A surface rich in carboxylates poses a chemical problem: burying an acid strips away its water, so a binder must offer polar partners in return while also fitting the hydrophobic groups nearby. This site on phosphoribosylpyrophosphate synthetase from Chitinophaga mixes acids and tyrosines across strands and loops beside a helix. The binder is an antibody Fv. All structures and binding effects described here come from computation, not experiment.

The target sequence, possibly a single domain: MKDYVSLAAALQELYNNGYCVDFTTDTVCLYCGEYDIRLDPEDFHIDEYVELTASAGSDAGKIVYAITSISGEKGTLVLNAGTYIASINARMARKLRLDQ

The starting design: VH: EVQLLESGGGLVQPGGSLRLSCAASGFTVSSYLMSWVRQAPGKGLEWVSSISRYRDRTYYADSVKGRFTISRDNSKNTLYLQMNSLRAEDTAVYYCARHGLSVGGLVTGMDVWGQGTTVTVSS VL: QAVLTQPASLSASPGASASLTCTLRSGDLVFLKNVYWYQQKPGSPPQYLLRYANDKHKQQGSGVPSRFSGSKDASANAGILLISGLQSEDEADYYCMISLNDERVFGGGTKLTVL

Residues are numbered sequentially along each chain, not by an antibody scheme. The steps form a ranked series of variants, each made from and compared with the baseline, the best design so far.

## Step 1: Heavy-chain 52

Q: What does heavy-chain p.Ser52Asn do in CDR-H2?

A: Predicted affinity is about the same, and the starting design remains the baseline. Serine hydrogen-bonds to target Asp36, whereas asparagine only grazes it, and nearby packing against target Asp36 and Arg38 loosens. The serine's bond appears dispensable.

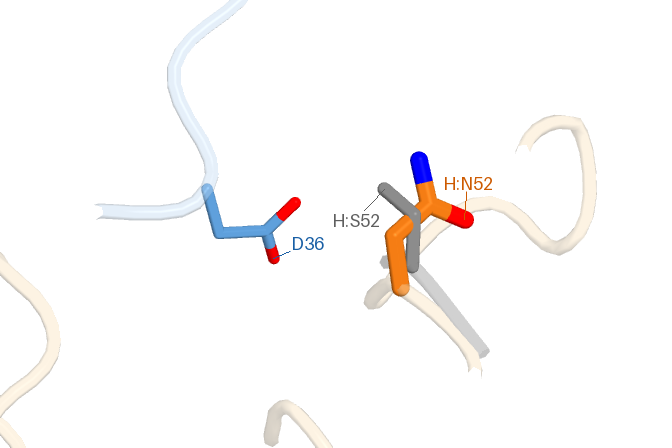
Heavy-chain p.Ser52Asn beside target Asp36, with the old side chain gray, the new one orange and the target's residues blue. Here and below, any dashes link polar atoms that lie close in one sampled model; the text goes by what most predictions agree on, which may be fewer bonds.

## Step 2: Heavy-chain 54, light-chain 32 and 33

Q: What follows from heavy-chain p.Tyr54Arg in CDR-H2 with light-chain p.Leu32Val and p.Lys33Leu in CDR-L1?

A: The baseline stays, as predicted affinity hardly moves. Arginine gives up the tyrosine's packing against target Asp36 and Arg38. Valine still reaches Leu11 and Tyr15 on the target helix, and light-chain position 33 only brushes that tyrosine either way.

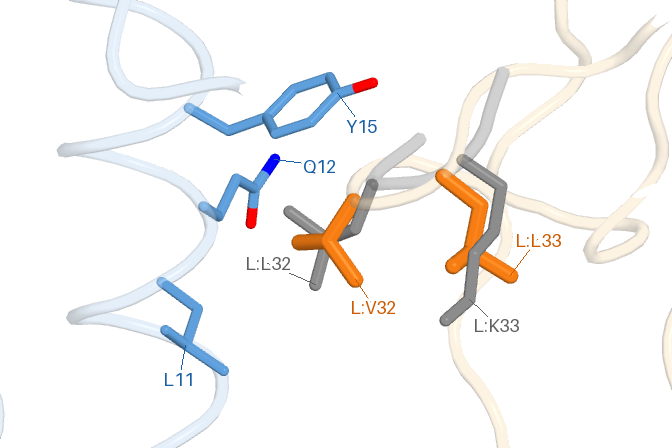
Light-chain p.Leu32Val and p.Lys33Leu with target Leu11, Gln12 and Tyr15.

## Step 3: Heavy-chain 107

Q: Does heavy-chain p.Val107Leu in CDR-H3 matter?

A: Predicted affinity holds steady, so valine stays. Valine rests against target Tyr35, and the longer leucine also reaches target Asp36. A hydrocarbon offers an acid no polar partner, which may be why the extra reach adds nothing.

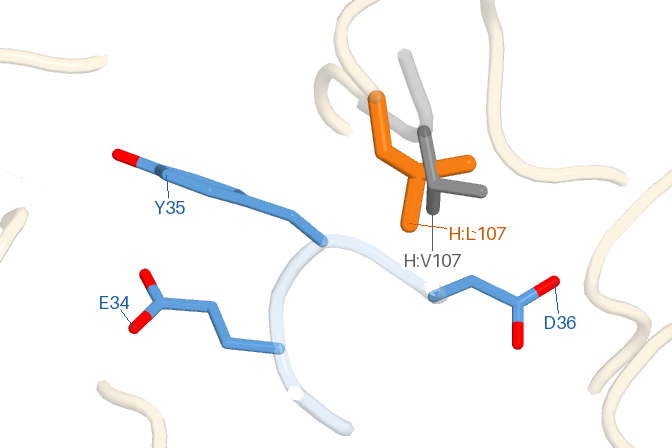
Heavy-chain p.Val107Leu with target Glu34, Tyr35 and Asp36.

## Step 4: Light-chain 53

Q: How does light-chain p.Ala53Val fare in CDR-L2?

A: It leaves predicted affinity level and is not kept. Alanine scarcely reaches target Tyr15, while valine packs against it, as light-chain His57 now does too. Covering more of this ring seems insufficient for a gain.

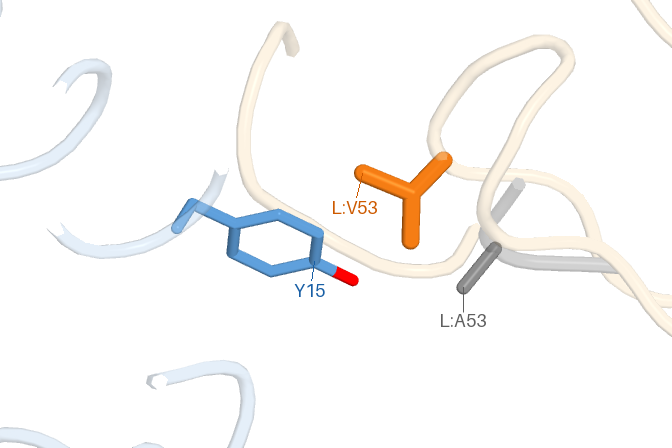
Light-chain p.Ala53Val with target Tyr15.

## Step 5: Heavy-chain 106 and 107

Q: What happens when CDR-H3 takes heavy-chain p.Leu106Asn and p.Val107Trp?

A: Little changes in predicted affinity, and neither is retained. Asparagine loses the leucine's packing against target Tyr35, Ile37 and Glu73. Tryptophan keeps the valine's contact with target Tyr35, adds a hydrogen bond to it and reaches target Val21. Further contacts appear elsewhere, so gains and losses may cancel.

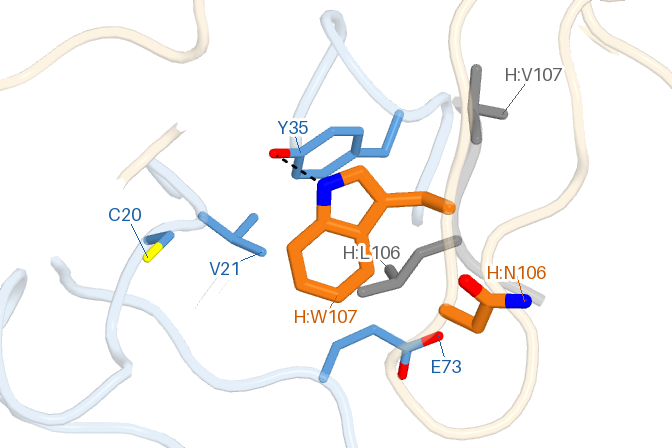
Heavy-chain p.Val107Trp and p.Leu106Asn with target Cys20, Val21, Tyr35 and Glu73, the old binder overlaid on the new pose.

## Step 6: Heavy-chain 31 and 107

Q: What about heavy-chain p.Ser31Asp in CDR-H1 alongside heavy-chain p.Val107Leu?

A: Predicted affinity is essentially unchanged, and the baseline stands. Neither serine nor aspartate holds a steady contact with the target, so the added charge probably lies too far away to matter. Leucine again extends the valine's packing from target Tyr35 to Asp36.

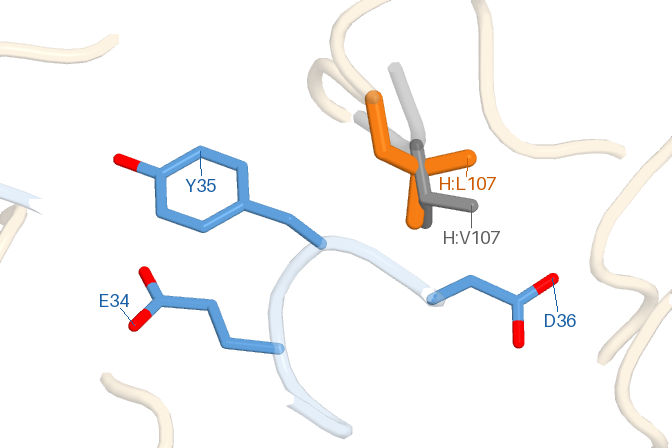
Heavy-chain p.Val107Leu near target Glu34, Tyr35 and Asp36.

## Step 7: Heavy-chain 33 and 107, light-chain 30

Q: How do heavy-chain p.Leu33Arg in CDR-H1, heavy-chain p.Val107Leu and light-chain p.Val30Ile in CDR-L1 combine?

A: Predicted affinity decreases sharply, and the set is dropped. The complex cannot be modelled reliably, so new contacts are unknown. In the baseline, heavy-chain Leu33 lies against target Asp36, while light-chain Val30 has no stable contact. Since heavy-chain p.Val107Leu is neutral alone, crowding by arginine is a plausible but unisolated cause, despite its complementary charge.

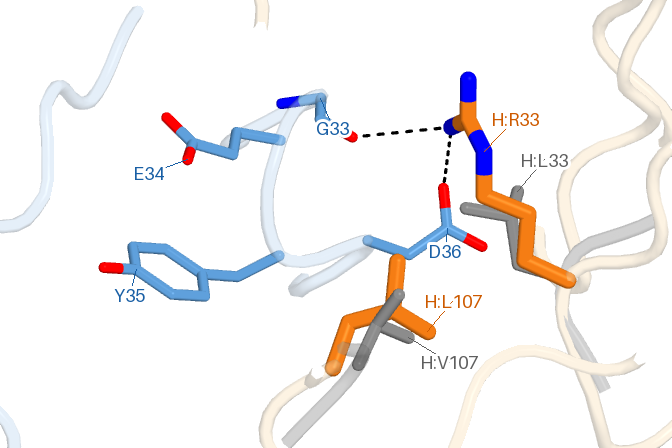
Heavy-chain p.Val107Leu and p.Leu33Arg with target Gly33, Glu34, Tyr35 and Asp36.

## Step 8: Light-chain 36

Q: What is the effect of light-chain p.Tyr36Phe in CDR-L1?

A: Predicted affinity decreases, so tyrosine stays. Tyrosine packs against target Glu34 and hydrogen-bonds to it, whereas phenylalanine hardly meets it. The two differ only by a hydroxyl, which suggests that this acid needs the donor.

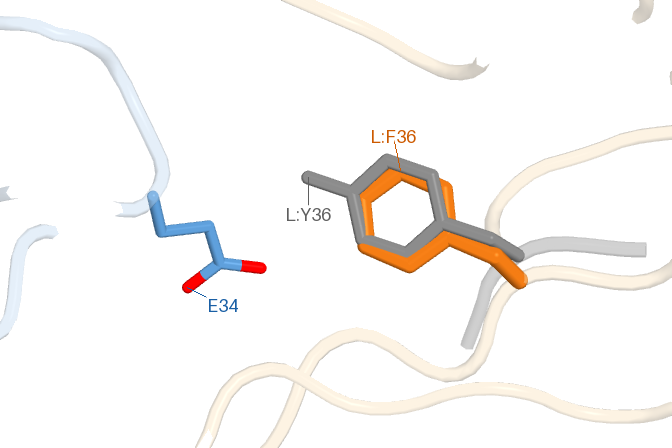
Light-chain p.Tyr36Phe with target Glu34.

## Step 9: Heavy-chain 33, light-chain 99

Q: What results from heavy-chain p.Leu33Asn with light-chain p.Ser99Lys in CDR-L3?

A: A large decrease in predicted affinity rules the pair out, and no trustworthy bound arrangement emerges. In the baseline, the leucine lies against target Asp36 and the serine against target Glu34. Lysine may not fit the serine's space, or losing the leucine may hurt, as it could in step 7. Neither substitution is tested alone.

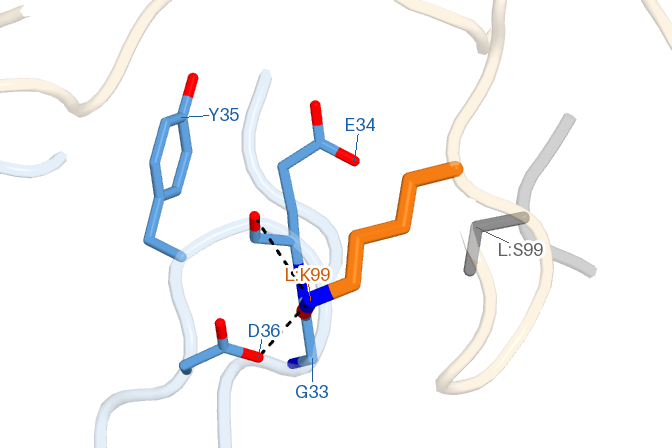
Light-chain p.Ser99Lys with target Gly33, Glu34, Tyr35 and Asp36.

## Step 10: Heavy-chain 107, light-chain 31

Q: How does heavy-chain p.Val107Leu perform with light-chain p.Phe31Ile in CDR-L1?

A: The pair roughly matches the baseline in predicted affinity and is set aside. Leucine again spans target Tyr35 and Asp36. Isoleucine preserves the phenylalanine's packing against target Gln12, which light-chain Leu32 now also meets, so that contact apparently needs no aromatic ring.

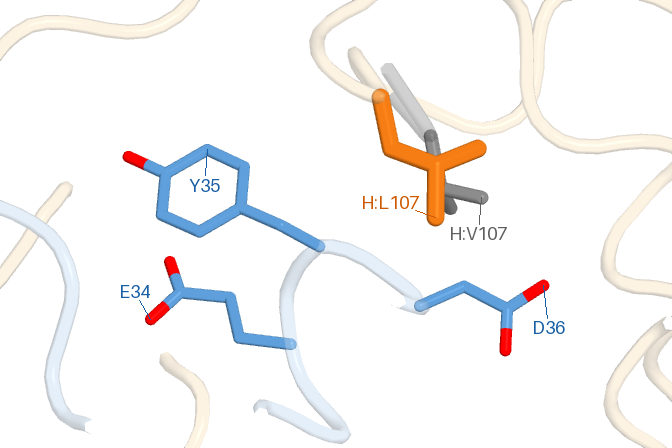
Heavy-chain p.Val107Leu beside target Glu34, Tyr35 and Asp36.

## Step 11: Heavy-chain 52

Q: Does heavy-chain p.Ser52Thr shift the balance?

A: Predicted affinity stays flat, and serine remains. Threonine packs against target Asp36 without the serine's hydrogen bond. Heavy-chain Tyr54 leaves that acid and hydrogen-bonds to target Asp26, which loses its salt bridge with heavy-chain Arg57. This looks like an even exchange of partners.

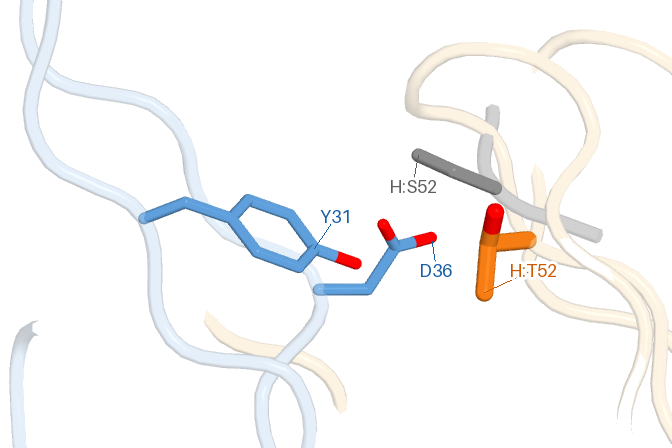
Heavy-chain p.Ser52Thr with target Tyr31 and Asp36.

## Step 12: Heavy-chain 107

Q: What does heavy-chain p.Val107Gln bring?

A: There is no clear change in predicted affinity, so the baseline holds. Glutamine keeps the packing against target Tyr35, reaches target Asp36 and forms a main-chain hydrogen bond with the tyrosine's backbone. The position seems to accept polar and hydrophobic residues alike.

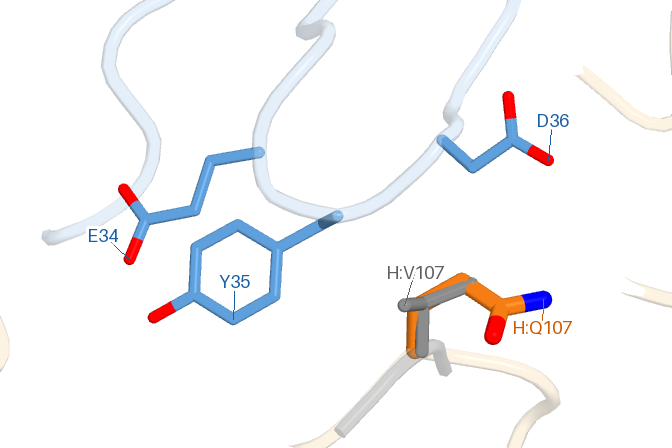
Heavy-chain p.Val107Gln with target Glu34, Tyr35 and Asp36.

## Step 13: Light-chain 34

Q: How does the design respond to light-chain p.Asn34Tyr in CDR-L1?

A: Its predicted affinity decreases, and asparagine is retained. The compact amide hydrogen-bonds to target Glu34 and Tyr35. Tyrosine merely packs against the latter, which also loses contact with heavy-chain Leu106. Bulk appears a poor replacement for well-placed polar groups here.

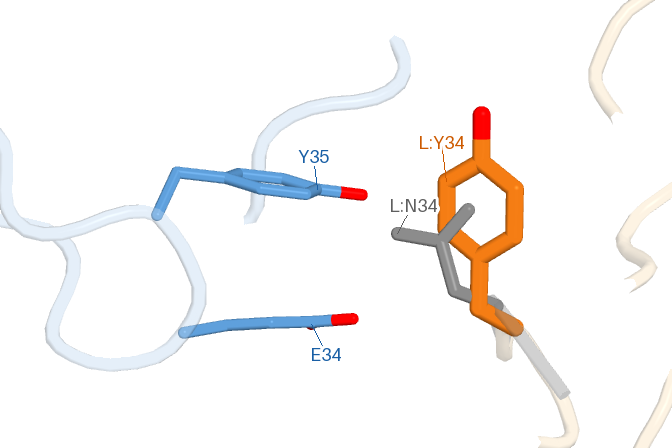
Light-chain p.Asn34Tyr with target Glu34 and Tyr35.

## Step 14: Light-chain 32 and 102

Q: What comes of light-chain p.Leu32Ile in CDR-L1 with light-chain p.Asp102Ser in CDR-L3?

A: Predicted affinity increases, and both enter the baseline. Serine keeps the aspartate's hydrogen bond to the backbone of target Gly33, though not its packing. Isoleucine loses the leucine's hold on target Leu11 and Tyr15, while light-chain Leu29 gains contact with target Ala8. Removing a negative charge near an acidic surface may help, but neither substitution can be credited alone.

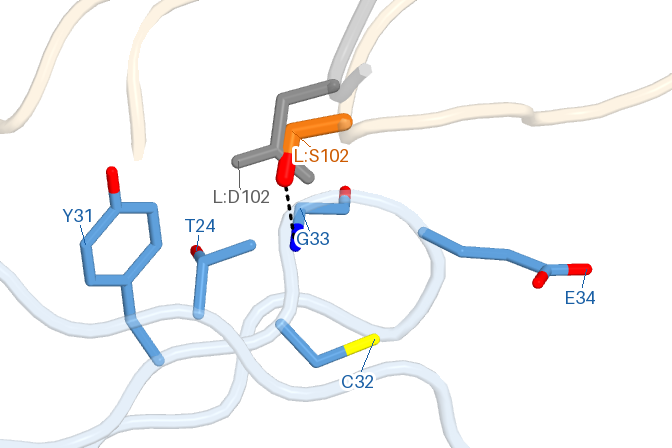
Light-chain p.Asp102Ser with target Thr24, Tyr31, Cys32, Gly33 and Glu34.

## Step 15: Light-chain 31

Q: Where does light-chain p.Phe31Ala leave the design?

A: With an increase in predicted affinity, it becomes the baseline. Just before this substitution, phenylalanine lies against target Leu11, Gln12 and Tyr15, while alanine only skims the last two. Light-chain Ile32 now packs against target Gln12, so removing the ring may let its neighbour settle onto the helix.

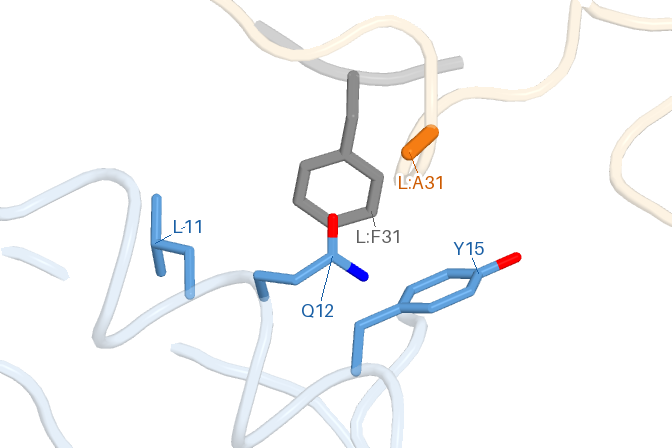
Light-chain p.Phe31Ala with target Leu11, Gln12 and Tyr15.

## Step 16: Heavy-chain 54 and 103, light-chain 104

Q: What do heavy-chain p.Tyr54Ser in CDR-H2, heavy-chain p.Val103Glu in CDR-H3 and light-chain p.Arg104Phe in CDR-L3 do together?

A: They increase predicted affinity and are all carried forward. Serine gives up the tyrosine's contact with target Asp36, and heavy-chain position 103 has no lasting contact before or after. Phenylalanine trades the arginine's hydrogen bonds to the backbone of target Gly33 and Glu34 for packing against that glutamate. These contacts do not readily explain the gain.

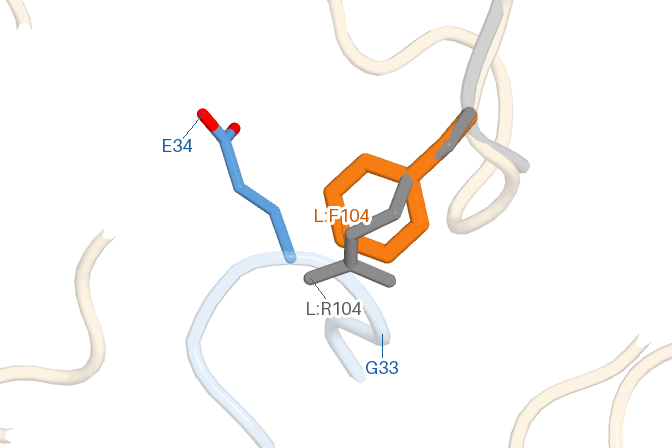
Light-chain p.Arg104Phe with target Gly33 and Glu34.

## Step 17: Heavy-chain 107, light-chain 31 and 32

Q: What if heavy-chain p.Val107Leu accompanies light-chain p.Ala31Phe and p.Ile32Leu?

A: Predicted affinity decreases steeply, and none is kept. Phenylalanine presses on target Gln12 and Tyr15, which alanine only brushes, while light-chain position 32 loses that glutamine. The heavy-chain leucine adds target Asp36, and heavy-chain Arg55 loses a salt bridge to target Asp40. Undoing step 15 probably contributes, though the individual effects are not separated.

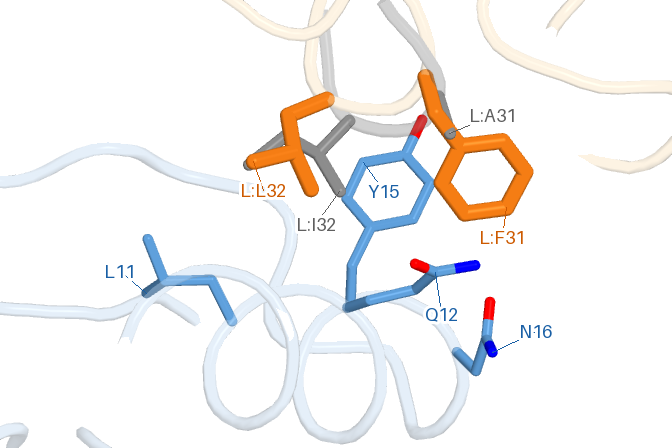
Light-chain p.Ile32Leu and p.Ala31Phe with target Leu11, Gln12, Tyr15 and Asn16.

## Step 18: Light-chain 102

Q: How does light-chain p.Ser102Gln compare?

A: Predicted affinity is comparable, so serine stays. Both residues hydrogen-bond to the backbone of target Gly33 and rest against target Tyr31. Glutamine swaps a hydrogen bond to target Thr24 for packing and bonds to the backbone of target Asp22. Either neutral polar residue seems to serve.

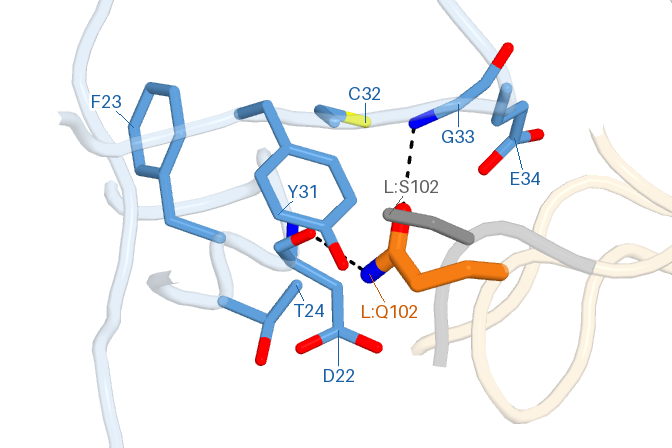
Light-chain p.Ser102Gln with target residues including Asp22, Thr24, Tyr31 and Gly33.

## What this target wants

The best design comes from step 16, with predicted affinity far above the start. It carries heavy-chain p.Tyr54Ser and p.Val103Glu, and light-chain p.Phe31Ala, p.Leu32Ile, p.Asp102Ser and p.Arg104Phe.

Its sequence: VH: EVQLLESGGGLVQPGGSLRLSCAASGFTVSSYLMSWVRQAPGKGLEWVSSISRSRDRTYYADSVKGRFTISRDNSKNTLYLQMNSLRAEDTAVYYCARHGLSEGGLVTGMDVWGQGTTVTVSS VL: QAVLTQPASLSASPGASASLTCTLRSGDLVAIKNVYWYQQKPGSPPQYLLRYANDKHKQQGSGVPSRFSGSKDASANAGILLISGLQSEDEADYYCMISLNSEFVFGGGTKLTVL

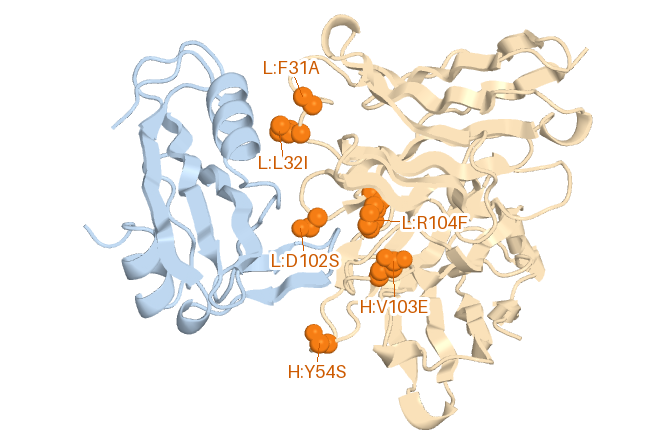
The whole final complex, target pale blue and binder pale orange, with side chains that differ from the start as orange spheres.

The predictions favor hydrogen-bond donors for target Glu34, supplied by light-chain Asn34 and Tyr36, with light-chain Ser99 and Phe104 packed alongside. Near target Gly33, they favor a neutral polar residue at light-chain 102. At the target helix, the preferred pairing is a small light-chain Ala31 beside hydrophobic Ile32.

In the final model, heavy-chain Arg53, Arg55 and Arg57 form salt bridges with target Asp36, Asp40 and Asp26 respectively, although no step substitutes them. Heavy-chain Leu106 and Val107 cover target Tyr35, where extra contacts bring no predicted gain.

The predictions argue against removing the donors around target Glu34 or restoring the ring at light-chain 31. More tentatively, since the evidence comes from combined substitutions, they favor keeping leucine at heavy-chain 33 and avoiding a long, charged side chain at light-chain 99.